# Designing a minibinder against an archaeal GP-PDE domain-containing protein

Our target was a GP-PDE domain-containing protein from Candidatus Lokiarchaeota archaeon.

Target sequence, possibly a single domain: MKINNNILVIGHTGASSIAPENSLKSFQKAIELNVDFIEFDLRLSKDGEIVIVHDENTLDTTGHNGLVNEMTLRELKQLDNGGEKIPTLTELIKIAKGKIKLQPEIKVPGVTQDLVNILRKNVLIESSIVSCFEIVELLKIKEIEPTLSWGI

Starting minibinder: QFYQHLLKKNGLEIKLMQEEPIDEEDPEVKKMIKIMEKISDLSKDALKDPEKKKEFKENVKILNKLIKENDYIVQIEIKDAEILKILKQ

Computed backbone of the complex, before any changes:
Amino acid sequence: MKINNNILVIGHTGASSIAPENSLKSFQKAIELNVDFIEFDLRLSKDGEIVIVHDENTLDTTGHNGLVNEMTLRELKQLDNGGEKIPTLTELIKIAKGKIKLQPEIKVPGVTQDLVNILRKNVLIESSIVSCFEIVELLKIKEIEPTLSWGI
Amino acid sequence: QFYQHLLKKNGLEIKLMQEEPIDEEDPEVKKMIKIMEKISDLSKDALKDPEKKKEFKENVKILNKLIKENDYIVQIEIKDAEILKILKQ
Repeated sequence: MKINNNILVIGHTGASSIAPENSLKSFQKAIELNVDFIEFDLRLSKDGEIVIVHDENTLDTTGHNGLVNEMTLRELKQLDNGGEKIPTLTELIKIAKGKIKLQPEIKVPGVTQDLVNILRKNVLIESSIVSCFEIVELLKIKEIEPTLSWGI
Repeated sequence: QFYQHLLKKNGLEIKLMQEEPIDEEDPEVKKMIKIMEKISDLSKDALKDPEKKKEFKENVKILNKLIKENDYIVQIEIKDAEILKILKQ
């Protein structure tokens, strides 16, 4: 329980009013604004890379009609999100580690083990809150890493 | 484990949270929820109207005091960078 300031400010997909949502630029802007957490969405590419994008189809974000899970990382990286590229989780962690707390949202099955492994490797378990609409995925987190905080 | 009351309005997502079940009939909880609603309503005009910005900031301070006194946490999630700046001032 936080006694000094009980209001936590979360940058939804970063500071997405001034940079493309779920972009490295958006996350950097949120970090500069000193928000308490950045929230972002996790999906899998066709070749199993964890990418940061909200929708299952890239259309609304990039103008390209394609399913994220049917495109390789290389194909996703060709798409334009307002001058930015779709990031990987690894790319986000590189700029966020040691600077801001993380609130990843799992959008698809198959992310949980790799997410926990990446958070462990970067010493981010204690500073992260993971969410998912599917309770089954949250139960997998509890089984794999009982100390990782989670929300719905 | 956290119990929550979610308000999703005007581009803000505000969660009132604690580790015990939330009694929405509790007068203090009702007061906190009403302030959350007022914060959300004020956010629409806080960037355009200095009086609304002042009211927005005042109600955030009131909410913070009430949630501290009652052992609650509030998460405010938003995309708008200018509102984020106000919340972090």

Every structure and every change in binding that I describe was predicted, not measured.

## The binder's second helix and adjoining loop

The first mutant combined K to M at position 15, I to V at position 67 and Y to D at position 72. After these replacements, the predicted affinity was lower, so the starting design remained our incumbent, the best so far. The shorter V67 still touched target N6 but no longer reached I7, while D72 kept the backbone hydrogen bond to N6. Position 15 lost its faint touch on target I152. Packing shifted elsewhere too, with binder V74 gaining target I7 and binder L84 losing target A15, so I could blame no single replacement.

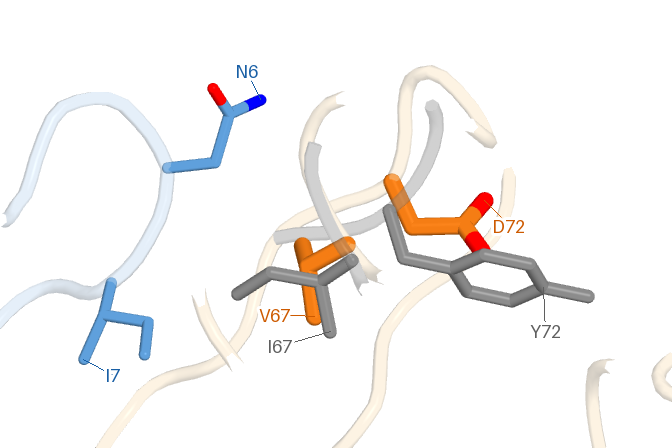
I to V at position 67 and Y to D at position 72 near target N6 and I7, with old side chains gray, new ones orange and target residues blue. Throughout, dashed lines are the polar contacts of just the one model drawn; the text goes by what most predictions agree on, which may be fewer bonds.

## The pairing strand and its flanking helices

Next came I to S at position 76, I to L at position 78 and K to I at position 79. Together they greatly weakened predicted binding, and the mutant could not be placed reliably on the target. In the incumbent, I76 and I78 paired backbone to backbone with target L8, I10 and H12, and K79 formed a salt bridge with target E21. Serine may have given up the packing of I76 against target I7, and isoleucine could not supply lysine's charge.

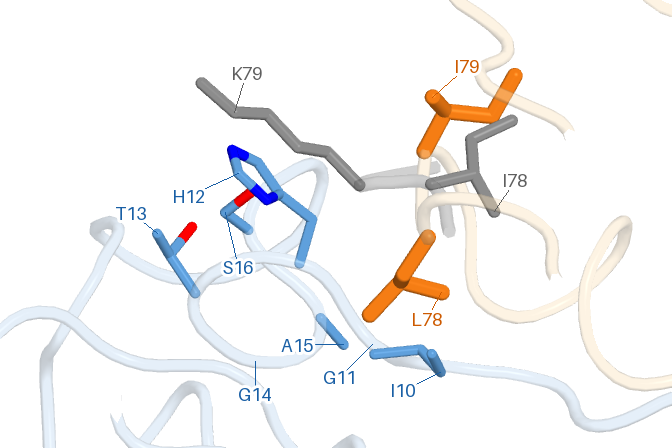
K to I at position 79 and I to L at position 78, overlaid on the earlier pose beside target I10 through S16.

A variant with A to L at position 81, L to R at position 84 and K to R at position 88 was set against the incumbent, and its predicted binding was far inferior. No dependable complex emerged. On the incumbent's third helix, A81 lay against target I18, L84 nestled among target G11, A15, L33 and V35, and K88 made a salt bridge with target D36. Burying a charge at 84 was a plausible cause, though not one tested alone.

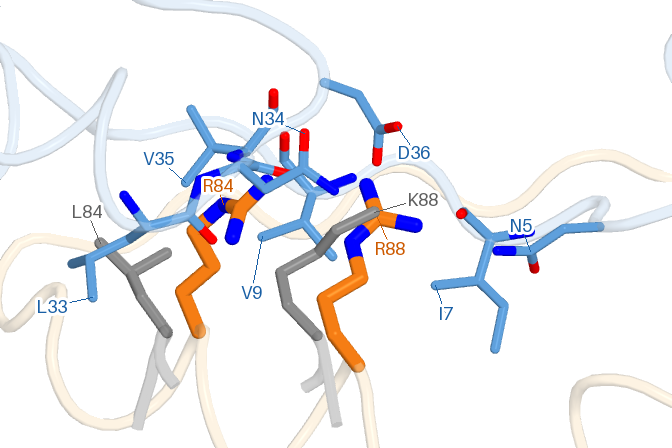
K to R at position 88 and L to R at position 84, overlaid on the earlier pose near target V9, L33, V35 and D36.

With K to W at position 79, the binder was predicted to hold the target far less firmly, and its position became uncertain. The lysine had rested against target H12 and S16 while pairing with E21. I inferred that this loop site suited a slender, positive side chain better than a broad, neutral ring.

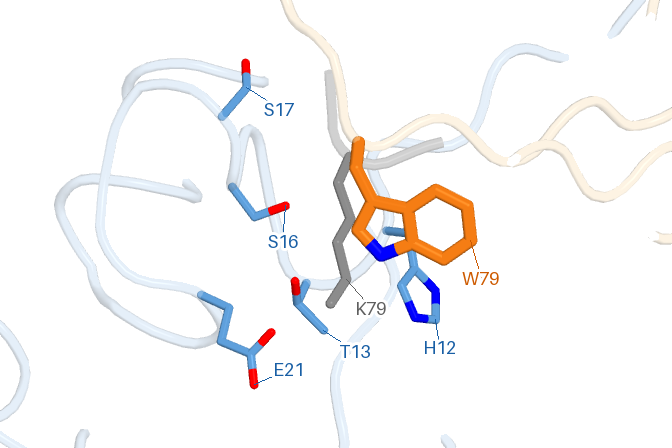
K to W at position 79 beside target H12, S16, S17 and E21.

I to A at position 67 rendered the binder more potent at binding in the prediction, and this mutant became the incumbent. Isoleucine had leaned on target N6 and I7; alanine only grazed N6, while binder V74 picked up I7. Perhaps less bulk let the neighboring strand settle closer. That V74 contact had also appeared in the first mutant, however, so it did not guarantee a gain.

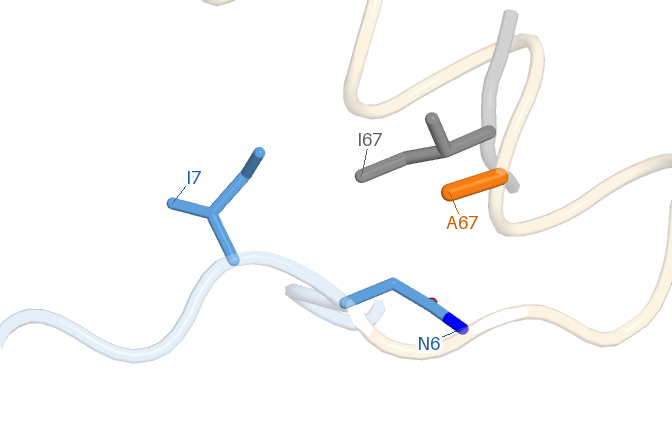
I to A at position 67 beside target N6 and I7.

## Side chains along the strand

The form with V to H at position 74 performed far worse than the incumbent in modelled binding, with no trustworthy placement. Valine had shared backbone hydrogen bonds with target N6 and L8 and pressed against I7. Its branched, nonpolar side chain favors strands, so a larger, more polar histidine may have disturbed both pairing and packing.

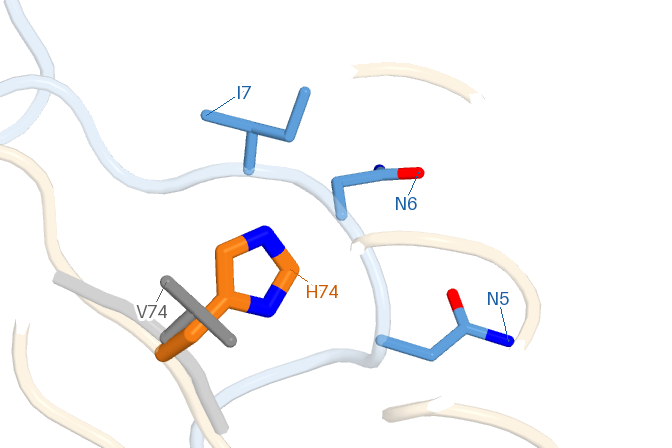
V to H at position 74 near target N5, N6 and I7.

After E to K at position 77, the predicted affinity was higher, and the lysine was carried forward. Both side chains lay against target I10, H12 and E39, but glutamate had put a negative charge beside the negative E39. Relief of that repulsion probably outweighed losing glutamate's hydrogen bond to H12. No new salt bridge appeared.

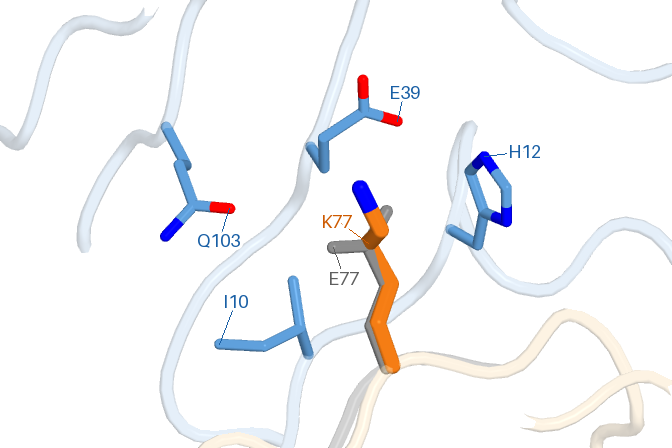
E to K at position 77 among target I10, H12, E39 and Q103.

Q to M at position 75 left predicted binding essentially unchanged, so the incumbent kept its glutamine. Methionine retained the packing against target L8 and I10 and also reached F37. A nonpolar chain looked well suited to those neighbors, yet the added contact brought no clear benefit.

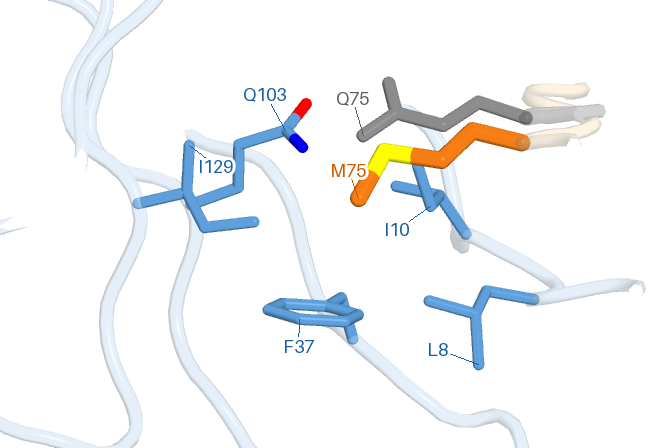
Q to M at position 75 near target L8, I10 and F37.

## The hydrophobic patch and the nearby loop

A mutant carrying L to K at position 84, K to Q at position 85 and L to Y at position 87 was compared with the incumbent, and its computed binding proved far inferior. It had no convincing bound arrangement. The incumbent's K85 had touched target L33, and its L87 had covered target V9. I again suspected a charge in the nonpolar site around position 84, although either accompanying replacement could have contributed.

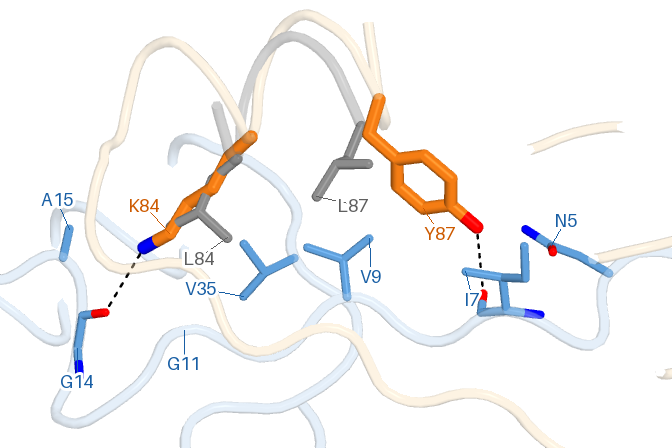
L to K at position 84 and L to Y at position 87 near target V9, G11, A15 and V35.

With E to Q at position 13, I to Y at position 78 and L to F at position 84, the modelled binder held the target much less firmly. Its new contacts could not be read reliably. Binder E13 had only brushed target H12, whereas binder I78 belonged to the paired strand and L84 filled the hydrophobic patch. The aromatic rings may have been too bulky there.

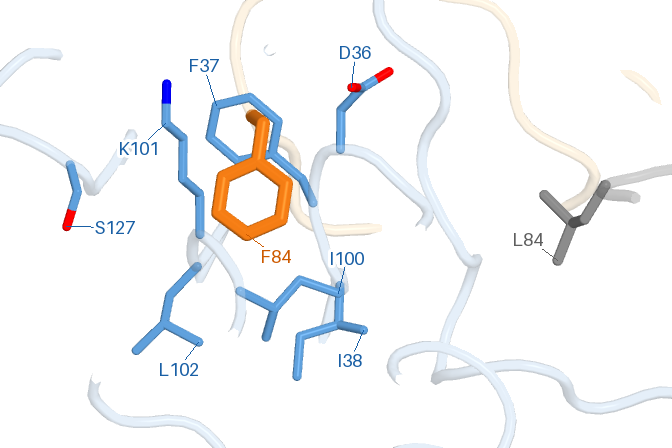
L to F at position 84, overlaid on the earlier pose, with target D36, F37, I38 and L102 among the residues drawn.

A to L at position 67, Q to W at position 75 and K to H at position 79 rendered the binder less potent in predicted binding, and the incumbent stayed. L67 regained packing against target N6 and I7, and W75 extended to target I129. H79 preserved the backbone bonds to target S16 and S17 but lost the salt bridge to E21, while binder N64 lost a hydrogen bond to target I7. The extra packing apparently did not repay such losses.

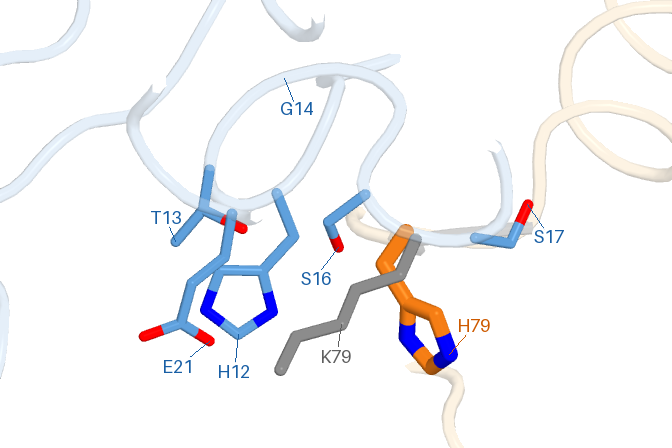
K to H at position 79 beside target H12, S16, S17 and E21.

Against the target, the form with K to V at position 85 was predicted to perform far worse than the incumbent. Lysine had lain along target L33, which valine scarcely reached, and binder L84 lost touch with target G11 and A15. Short and branched near the backbone, valine is a poorer helix former, so it may have unsettled its neighbor as well.

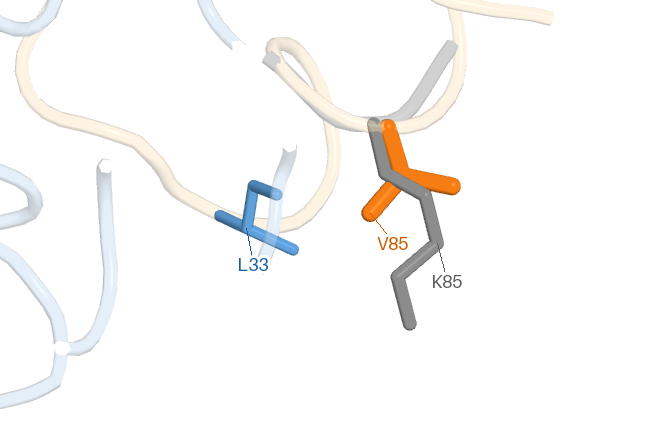
K to V at position 85 beside target L33.

## Across the loops, strand and helices

After Y to R at position 72, D to F at position 80 and Q to R at position 89, the computed affinity was much lower. R72 kept the backbone bond to target N6, F80 settled against target S17, and position 89 still made no lasting contact. Binder E82 gained a hydrogen bond to S17, but binder K77 and L84 lost packing with target E39 and G11, respectively. These modest changes did not explain so large a drop.

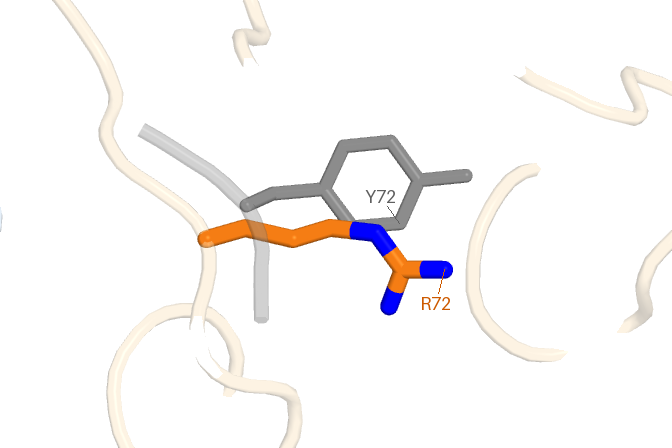
Y to R at position 72, with no target residue close enough to be drawn.

K to Q at position 15, Q to H at position 75 and L to V at position 87 sharply weakened predicted binding. The incumbent's K15 had by then formed a hydrogen bond to the backbone of target I152, which glutamine merely skimmed. H75 kept target I10 but lost L8, and V87 still met target V9. Binder I73, K77 and K79 also shed contacts, suggesting a loosening along the strand.

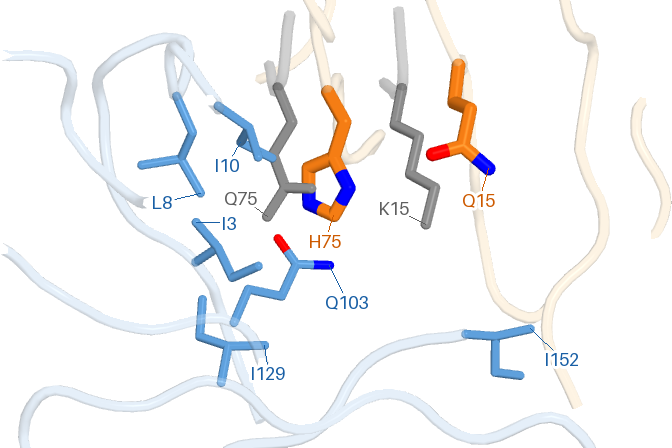
Q to H at position 75 and K to Q at position 15 near target L8, I10 and I152.

The mutant with Q to M at position 75, I to L at position 78 and L to M at position 84 was set against the incumbent, and its predicted binding was superior. All three replacements were kept. M75 again reached target F37, and L78 preserved the backbone pairing with target I10 and H12. M84 lay against target A15, L33 and V35, though no longer G11. Since M75 alone had made no clear difference, the gain presumably involved the other replacements or the combination, perhaps through a better nonpolar fit.

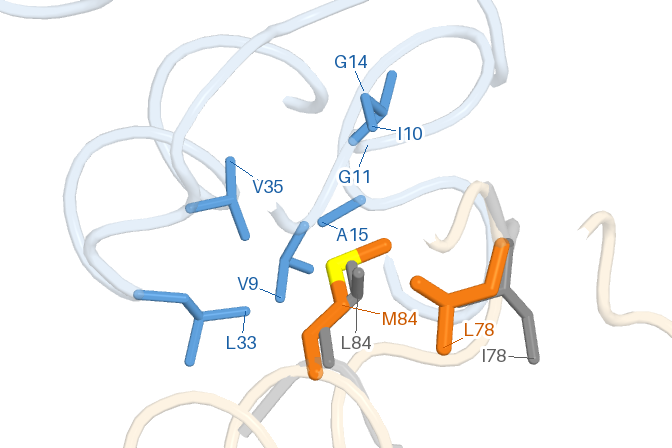
L to M at position 84 and I to L at position 78 near target I10, A15, L33 and V35.

With A to G at position 67, the binder was predicted to hold the target about as firmly, so alanine stayed. Glycine gave up the light touch on target N6, binder N64 and Y72 lost hydrogen bonds to that residue, and binder I73 slipped off target L8. The contacts did not explain why this cost so little, but side-chain packing at 67 seemed dispensable.

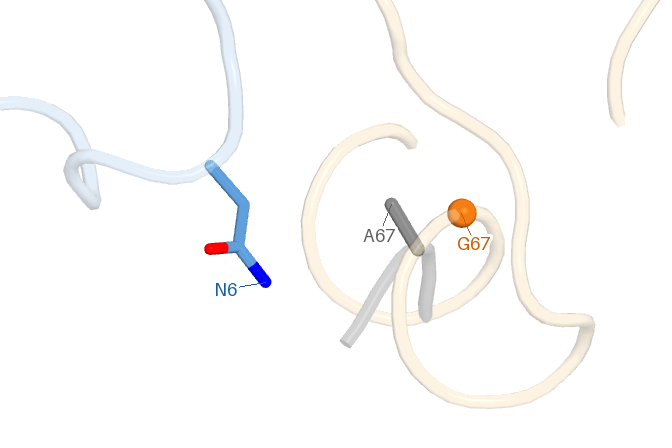
A to G at position 67 near target N6.

## The interface as a whole

The best design carried A67, M75, K77, L78 and M84, and its predicted binding was far better than the starting design's.

Its sequence: QFYQHLLKKNGLEIKLMQEEPIDEEDPEVKKMIKIMEKISDLSKDALKDPEKKKEFKENVKILNKLAKENDYIVMIKLKDAEIMKILKQ

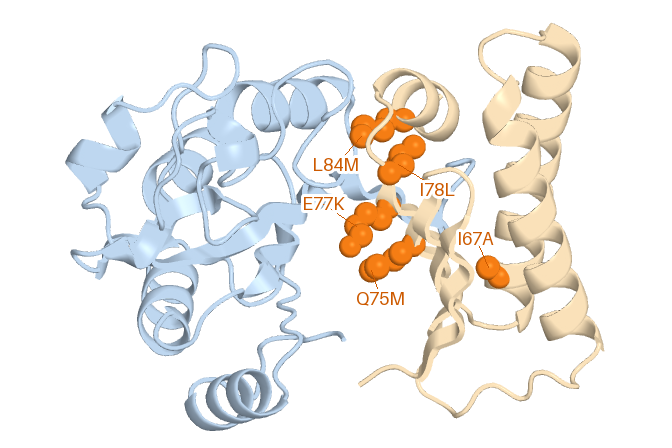
The final complex, with the target pale blue, the binder pale orange and side chains that differ from the start as orange spheres.

So what did this target want? The predictions favored a binder strand whose positions 74, 76 and 78 paired with the backbone of target N6, L8, I10 and H12 and carried aliphatic side chains. Glutamine or methionine served at binder position 75, and lysine was preferred to glutamate at 77, beside target E39. In the binder's loop, K79 paired with target E21. On its second helix, L63 packed against target I7, N64 hydrogen-bonded to the nearby target backbone, and a small residue did best at 67.

On the third helix, the predictions favored leucine or methionine at 84 and lysine's long chain at 85, with L87 over target V9 and K88 paired with target D36. They argued against histidine at 74, tryptophan at 79 and valine at 85, each tested alone. Less certainly, because the evidence came from combined replacements, they also argued against a charge at 84 and aromatic bulk at 78 or 84.